# A nanobody against a bacterial plasmid stabilization protein

Let's begin with the surface our nanobody covers. The target, a bacterial plasmid stabilization system protein, presents a strand near its amino terminus, the loops at either end of it, and neighboring helices that mix hydrophobic and charged side chains.

Here is the target: MTFKDVYILKDAVNDLEDGKIFYDQQELGVGDYFWDSVLADMESLMIHAGIHKKSNALHQMLAKRFPYVIYYEIKNDIVYVVAVLPMRRNPVWIIKKLEERS

And here is the starting nanobody: QVQLQESGGGLVQPGGSLRLSCAASGSDYVPLEMGWYRQPPGKQREWVATISLNGKTNYADSVKGRFAISRDNAKNTVYLQMNDLKPEDTAVYYCNARTTRLESWGQGTQVTVSS

Co-folded model of the target and the binder:
């Protein structure tokens, strides 16, 4: 069973860009690896969406290769990726950030 | 699905330049890939260039070095800078946008390279 599509919202693309900048500052080229890896994780939601932990109306998928969480929701069999945020942020900050995007 | 609207086509002399634009509207999601295709008179539509969400580009051999694709994810817009235009570049140019499963096309913009 696959979903109709996976849509990446603008705020999530901004999160990817921020992560890319962060990792390129650590070592040039790592930002592209971060981007490609996390994007591949998002694309896997075509098959795996709905199985991940859900809190505050959003599912949370751990990125496979980077310490990030992919937040998504499902509406009408379409997966919407809302945010891609570092997993070690203050939980109150995460909730507040996600509410700003709802 | 996004709605795609091309602009920037026209009549230009050989050796000239044009810049095509294509804006995606009708949603707040960002396509994974955007690109340009063209249909020369009497021929099938052919791929010209694509650009990924991360900015990685690919070009058909016939345009490599003369055309440059770029995108602005904040504006959901893709561009095609066409330099050193040749009569064989005459075609209707179509904007394309792709998600994981779906594909959207613009209505096309005419580019004519003639003296």
């Amino acid at each position: 069973m696959t979903f109709k599509d996976v849509y990446i919202l603008k705020d999530a693309v901004n999160d990817l860009e921020d992560g890319k900048i962060f990792y390129d500052q650590q070592e040039l080229g790592v930002g592209d690896y971060f981007w490609d890896s996390v994007l591949a994780d998002m694309e896997s939601l075509m098959i795996h969406a709905g199985i991940h932990k859900k809190s505050n109306a959003l599912h949370q998928m751990l990125a496979k290769r980077f310490p990030y969480v992919i937040y998504y929701e499902i509406k009408n069999d379409i997966v919407y990726v809302v945010a891609v945020l570092p997993m070690r942020r203050n939980p109150v900050w995460i909730i507040k950030k996600l509410e700003e995007r709802s | 699905q996004v709605q795609l609207q091309e602009s920037g086509g026209g009549l230009v002399q050989p050796g000239g330049s044009l810049r095509l634009s294509c804006a995606a509207s009708g949603s707040d999601y960002v396509p994974l890939e955007m690109g340009w295709y063209r249909q020369p008179p009497g021929k099938q539509r052919e791929w010209v260039a694509t650009i990924s969400l991360n900015g990685k580009t690919n070009y058909a051999d016939s345009v490599k070095g003369r055309f440059a694709i770029s995108r602005d994810n904040a504006k959901n817009t893709v561009y095609l800078q066409m330099n050193d235009l040749k009569p064989e570049d005459t075609a209707v140019y179509y904007c394309n946008a792709r998600t994981t499963r779906l594909e959207s096309w613009g209505q096309g913009t005419q580019v004519t390279v003639s003296s």

Numbering runs sequentially along each chain, with no antibody scheme. The nanobody's CDR1 lies along the target's Tyr7, Ile8, Lys10 and Val13. CDR2 reaches the target's Val13, Lys20, Asp32, Trp35 and Asp36, while CDR3 gathers around its Asp5, Tyr7 and Met46.

Every structure and effect we'll discuss is computed, from models judged at the binding interface, and none is measured. Each variant changes the nanobody and is compared with the running best, initially the starting design.

## L53R/L102R

We start with L53R/L102R, and the calculation strongly disfavors it. In CDR2, Leu53 had rested against the target's Val13 and Trp35; in CDR3, Leu102 had made a backbone hydrogen bond to the target's Asp5. The variant cannot be placed reliably. A charge may suit that hydrophobic patch poorly, but either arginine could be responsible.

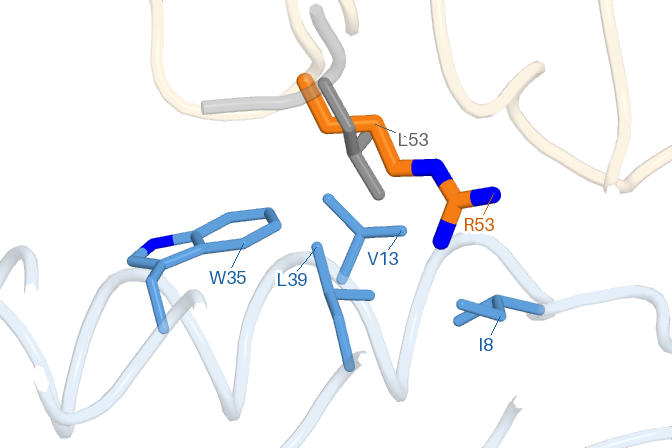
L53R near the target's Val13 and Trp35, with the old side chain gray, the new one orange and target residues blue. Dashes in these pictures mark polar contacts in a single prediction; only those that persist from model to model count as bonds in the text.

## T100K/R101Y

With T100K/R101Y, predicted affinity decreases. Both original CDR3 residues had backbone hydrogen bonds to the target's Asp5, and Thr100 also touched its Met46. The new model is too uncertain to show what replaces these contacts, so we keep the starting design.

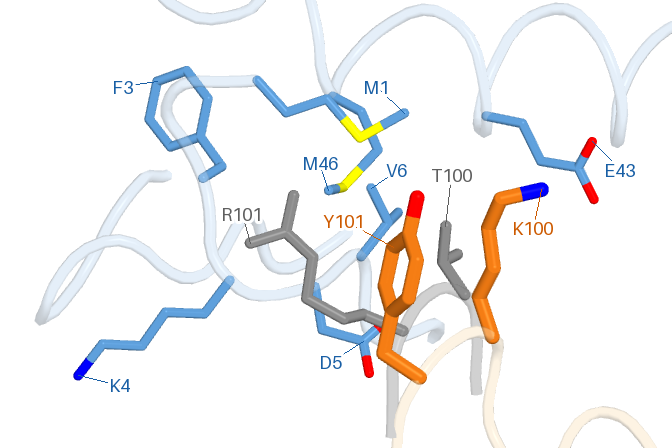
T100K/R101Y beside the target's Asp5, Glu43 and Met46.

## D28L/T100I

D28L/T100I is favored by the calculation and becomes the running best. In CDR1, Leu28 keeps aspartate's backbone hydrogen bond to the target's Lys10, which framework Asn76 now touches too. Ile100 holds on to the target's Asp5 and Met46 and adds Val6 and Glu43. A larger nonpolar side chain plausibly fills that space better, though the two changes arrive together.

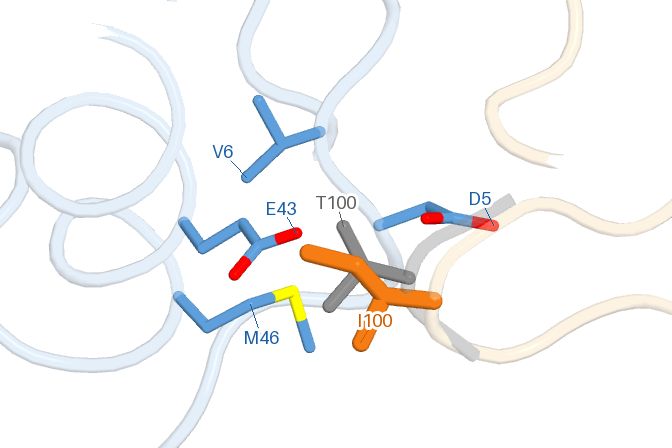
T100I among the target's Asp5, Val6, Glu43 and Met46.

## Y29E/R101K

Next comes Y29E/R101K, which lowers predicted affinity. In CDR1, Tyr29 had lain against the target's Tyr7 and Leu9; glutamate reaches only Tyr7. Lys101, like arginine, stays by the target's Asp5 and Met46. Elsewhere, some backbone bonds form, but Leu28 and Asn76 let go of the target's Lys10, and Asn73 leaves its Val13. Losing the aromatic ring may unsettle CDR1.

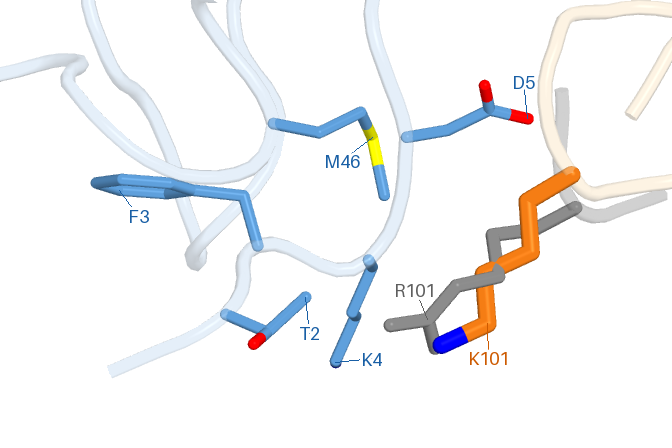
R101K near the target's Asp5 and Met46.

## S27N/Y29L

For S27N/Y29L, the decrease in predicted affinity is large. Ser27 had offered a backbone hydrogen bond to the target's Lys10, while Tyr29 covered its Tyr7 and Leu9. No dependable arrangement emerges for the variant. Again we have removed the ring, but its effect cannot be separated from the neighboring change.

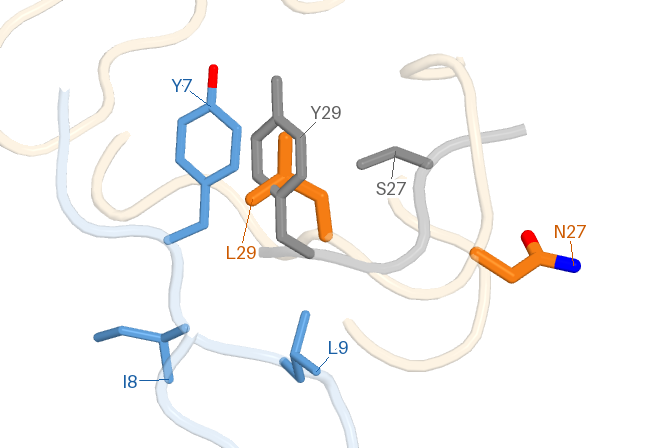
S27N/Y29L along the target's Tyr7, Ile8 and Leu9.

## V30Y/I100L

The calculation heavily disfavors V30Y/I100L. In CDR1, Tyr30 preserves valine's backbone bond to the target's Ile8 and its contacts with Lys10 and Val13. Leu100 loses the target's Val6. In the framework, Asn73 trades the target's Val13 for a hydrogen bond to Glu17, and Asn76 leaves Lys10. Tyrosine may crowd this region, although the contacts hardly account for so large a drop.

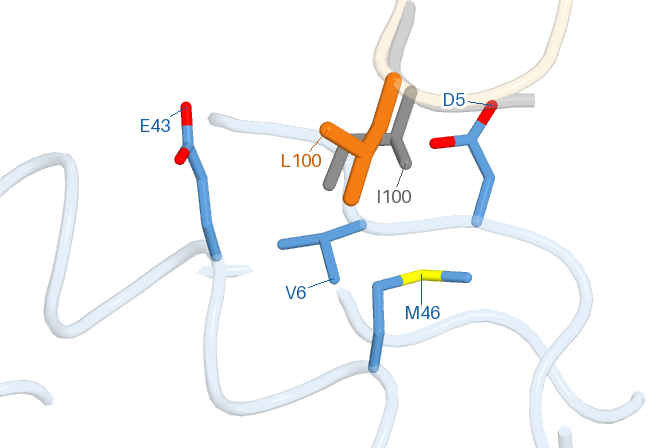
I100L beside the target's Val6, Glu43 and Met46.

## Y29W/I100K

Y29W/I100K leaves predicted affinity about where it was. Tryptophan covers the target's Tyr7 and Leu9, just as tyrosine did. Lys100 keeps the backbone bond to the target's Asp5 and exchanges isoleucine's nonpolar contacts for a salt bridge with Glu43. Both changes may be tolerated, or they may offset each other. Neither is carried forward.

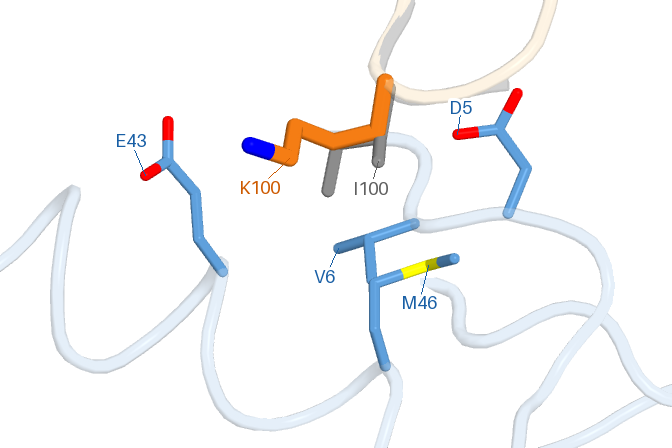
I100K with the target's Asp5, Val6, Glu43 and Met46.

## L28D/V30I

With L28D/V30I, predicted affinity increases, and we have a new running best. The restored Asp28 loses the backbone bond to the target's Lys10 and only grazes the surface. Ile30 keeps valine's contacts with the target's Ile8, Lys10 and Val13. In the framework, Asn73 and the backbone of Ala74 gain hydrogen bonds to the target's Glu17 and Lys10, respectively, while Asn76 moves away. Isoleucine's extra carbon may improve the fit, but this pair cannot establish that.

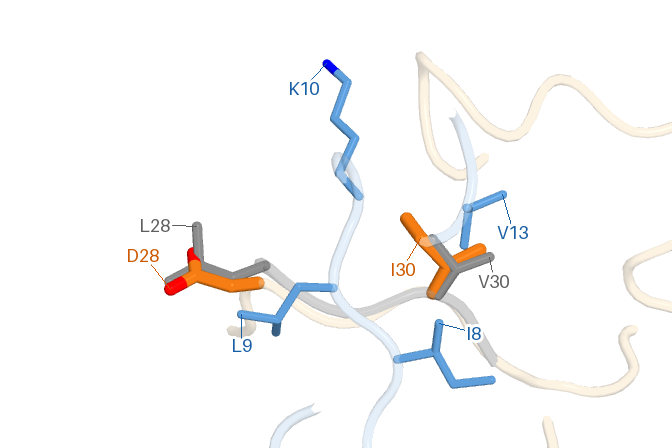
L28D/V30I along the target's Ile8, Leu9, Lys10 and Val13.

## N54Y

N54Y on its own is strongly disfavored by the calculation. In CDR2, Asn54 had hydrogen-bonded to the target's Lys20 and Asp32 while leaning on Trp35. Tyrosine touches these residues and bonds to the target's Asp36, but both original hydrogen bonds are gone. Arg101 also loses the target's Met46. The likely lesson is that a compact amide bridges the two charges in a way a bulky ring cannot.

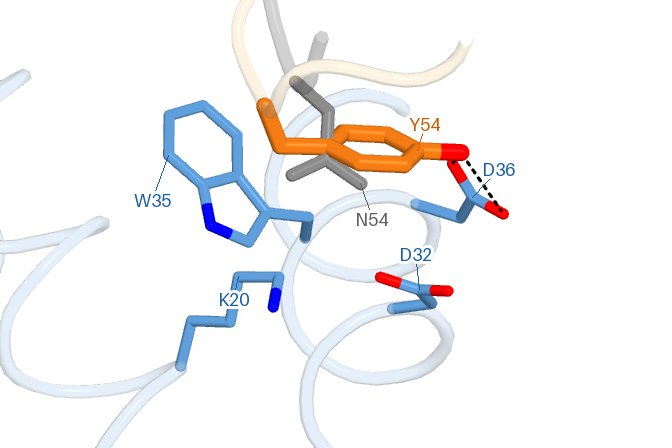
N54Y among the target's Lys20, Asp32, Trp35 and Asp36.

## I30W/R101Y

Predicted affinity falls steeply with I30W/R101Y. Ile30 had nestled against the target's Lys10 and Val13, and Arg101 against its Asp5 and Met46. We get no trustworthy model of the new complex. Tryptophan may be too bulky at position 30, yet R101Y has also appeared in a disfavored pair before.

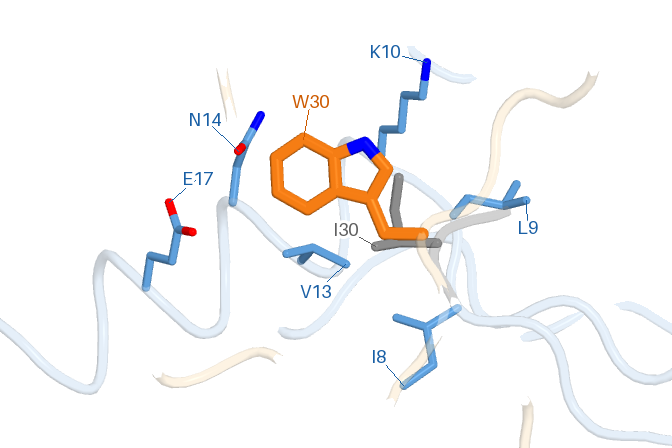
I30W near the target's Ile8, Lys10, Val13 and Glu17.

## Y29I/I30D

Now consider Y29I/I30D, which the calculation disfavors by a wide margin. It removes the ring beside the target's Tyr7 and puts a charge where isoleucine met the target's Val13. Either could be costly, and the variant's position on the target is too uncertain to tell us which.

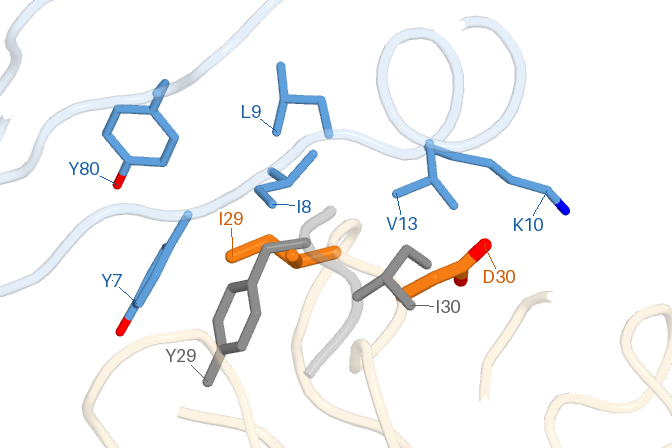
Y29I/I30D beside the target's Tyr7, Ile8, Lys10 and Val13.

## I100L/R101K

I100L/R101K makes little difference to predicted affinity, so the running best stands. Leucine reproduces isoleucine's contacts with the target's Asp5, Val6, Glu43 and Met46, and lysine follows arginine against Asp5 and Met46. Their tolerance here suggests that V30Y and Y29E drove the earlier losses, though the background has since changed.

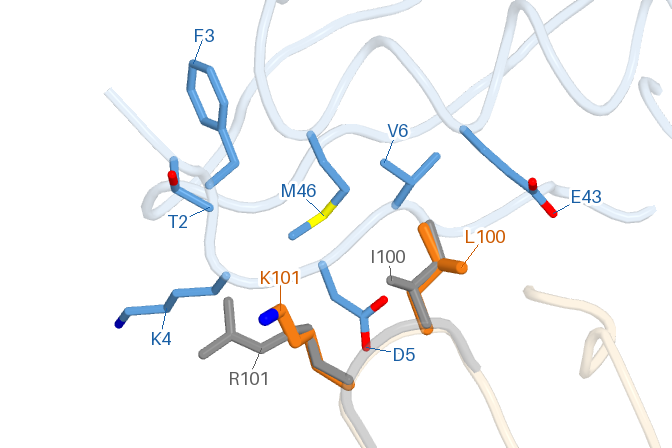
I100L/R101K around the target's Asp5, Val6, Glu43 and Met46.

## Y29L/R101P

Y29L/R101P brings a large decrease in predicted affinity. Tyr29 had contacted the target's Tyr7, and Arg101 its Asp5 and Met46; the variant has no reliable placement. Leucine lacks the aromatic face, while proline restricts the backbone and removes its amide hydrogen. Both are plausible liabilities beside this strand.

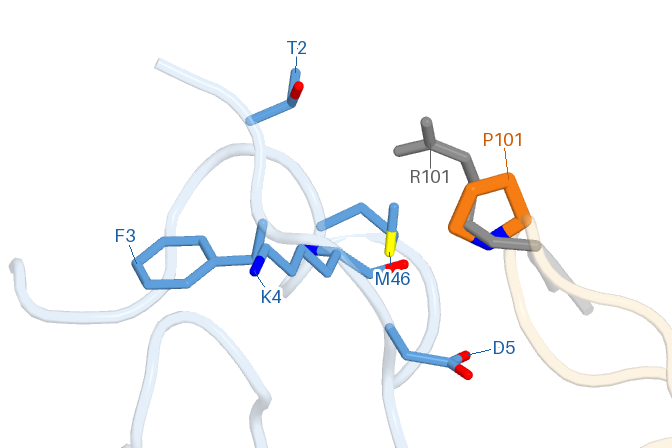
R101P near the target's Lys4, Asp5 and Met46.

## L32F/N54T

When we make L32F/N54T, predicted affinity drops sharply. The nanobody's Leu32, in CDR1, had rested on the target's Ile8, and Asn54 had bridged the target's Lys20 and Asp32. Phenylalanine could be too large or threonine too short, but the model is too doubtful to test either idea.

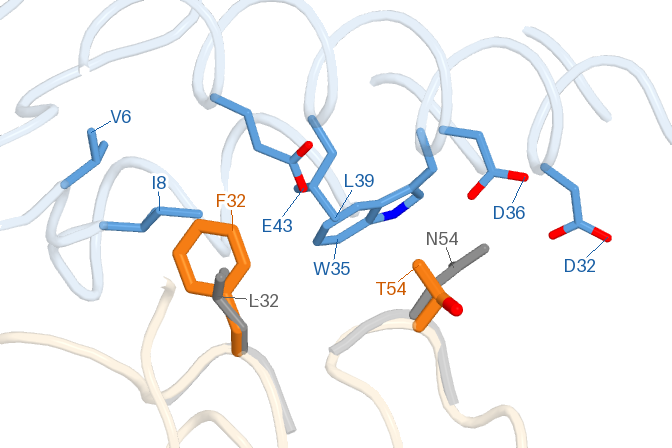
L32F/N54T near the target's Ile8, Asp32 and Trp35.

## L53T/N54Q

L53T/N54Q is strongly disfavored by the calculation. Thr53 hydrogen-bonds to the target's Trp35 but gives up leucine's hydrophobic contact with that ring and Val13. Gln54 bonds to the target's Asp32 and Trp35, and loses Lys20. Apparently the new hydrogen bonds do not repay what is lost, though we cannot divide the cost between the changes.

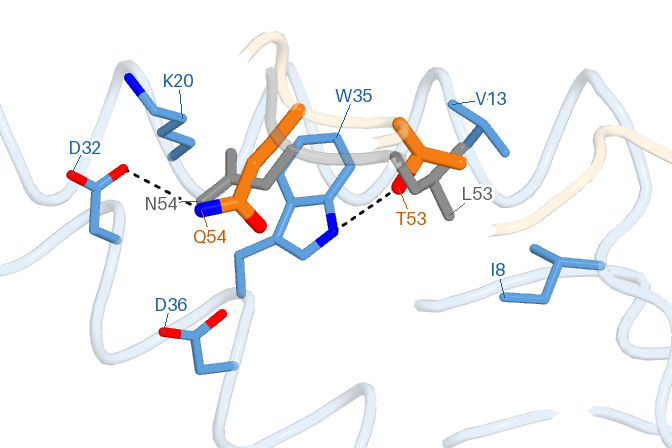
L53T/N54Q among the target's Val13, Lys20, Asp32 and Trp35.

## Y29F

Y29F removes just a hydroxyl, and predicted affinity decreases greatly. Phenylalanine meets the target's Tyr7 as tyrosine did, so the contacts don't explain this result. Evidently a ring alone is insufficient. Tyrosine and the tryptophan tolerated in an earlier pair both carry a polar group, which may matter, but we see no hydrogen bond to the target to support that.

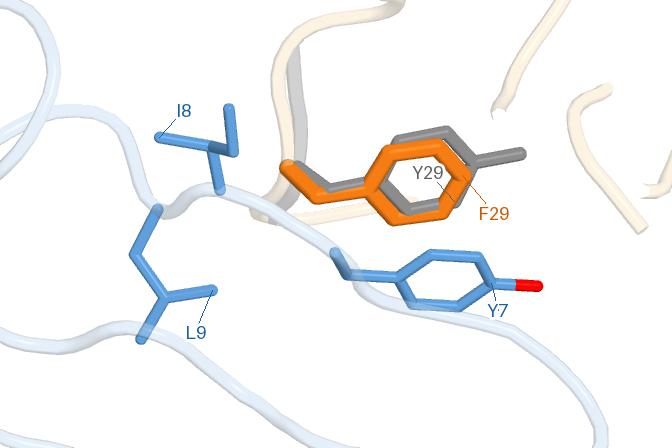
Y29F beside the target's Tyr7, Ile8 and Leu9.

## I100M

With I100M, predicted affinity is essentially unchanged. Methionine retains isoleucine's contacts with the target's Asp5, Val6, Glu43 and Met46, and extends to Met42. The added reach brings no clear benefit, suggesting that this site accepts several nonpolar shapes. We keep isoleucine.

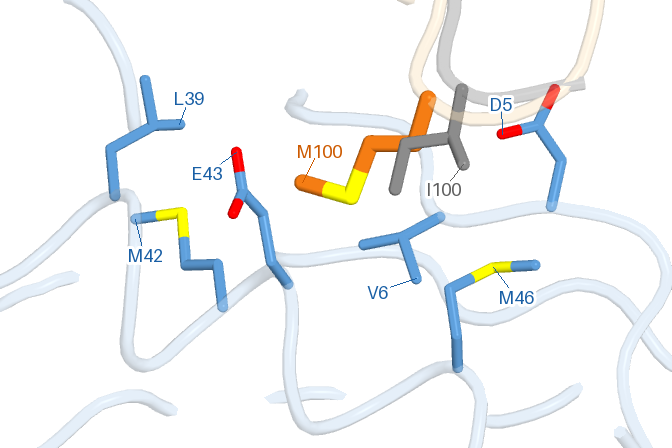
I100M among the target's Val6, Met42, Glu43 and Met46.

## N54Y/I100P

The calculation weighs heavily against N54Y/I100P and cannot settle on a credible complex. Gone are the asparagine that bonded to the target's Lys20 and Asp32 and the isoleucine that lay against its Val6 and Met46. N54Y was already strongly disfavored alone, so we learn little about proline itself.

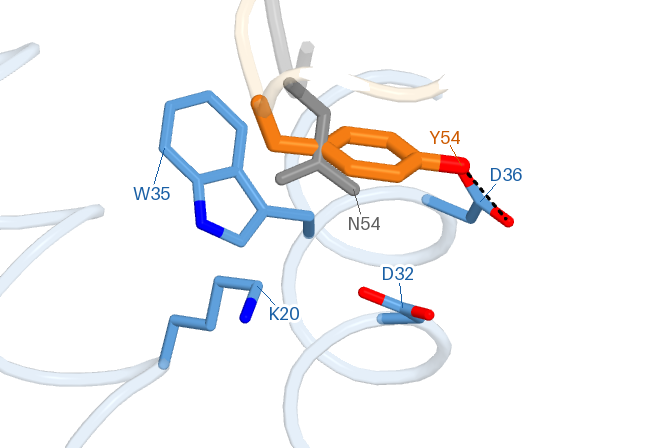
N54Y near the target's Lys20, Asp32, Trp35 and Asp36.

## T99N

T99N increases predicted affinity and is carried forward. In CDR3, Thr99 had hydrogen-bonded to the target's Asp5 and touched Tyr7. Asparagine keeps both, lies more closely against Asp5, and adds a hydrogen bond to the backbone of the target's Val6. The backbones of Gln1 and Leu102 gain bonds to the target's Tyr7 and Asp5, respectively, while Asn73 loses its bond to Glu17 and Arg101 eases off Asp5. This single change earns the credit, probably because its amide can engage the strand's backbone.

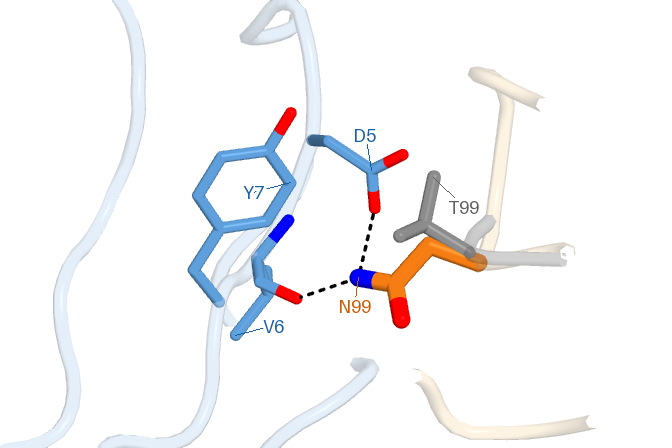
T99N beside the target's Asp5, Val6 and Tyr7.

## What this target wants

The best design overall carries V30I/T99N/T100I, with position 28 back at aspartate. Its predicted affinity is far above the starting design's, and its interface is modelled with confidence.

Here is its sequence: QVQLQESGGGLVQPGGSLRLSCAASGSDYIPLEMGWYRQPPGKQREWVATISLNGKTNYADSVKGRFAISRDNAKNTVYLQMNDLKPEDTAVYYCNARNIRLESWGQGTQVTVSS

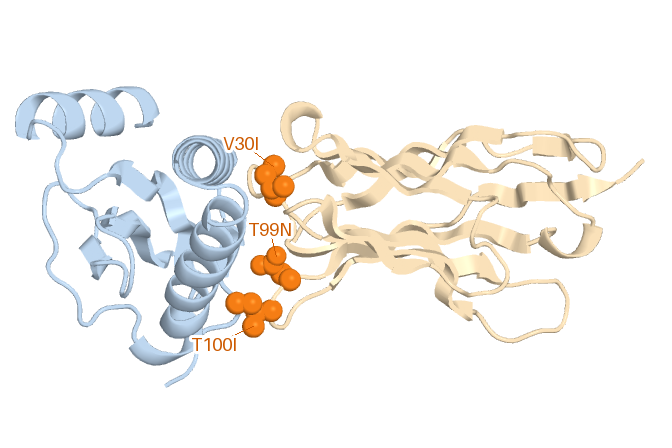
The whole final complex, with the target pale blue, the nanobody pale orange and side chains that differ from the start as orange spheres.

The predictions favor a binder that follows the target's strand with hydrogen bonds and covers the adjacent helices with modest hydrophobic side chains. In CDR1, they favor tyrosine at 29 against the target's Tyr7, isoleucine at 30 against its Val13, and the original leucine at 32 against its Ile8. In CDR2, they favor keeping Leu53 on the target's Val13 and Trp35, with Asn54 bridging its Lys20 and Asp32.

In CDR3, the calculation prefers asparagine to threonine at 99, with the backbone of positions 100 to 102 bonded to the target's Asp5. Position 100 accepts isoleucine, leucine or methionine near the target's Val6 and Met46, and even lysine in one pairing. Position 101 accepts arginine or lysine.

The clearest predicted penalties come from phenylalanine at 29 and tyrosine at 54. On the weaker evidence of paired changes, the predictions also argue against non-aromatic residues at 29, large rings at 30 or 32, a charge at 30, polar or charged residues at 53, other replacements for Asn54, and tyrosine or proline at 101.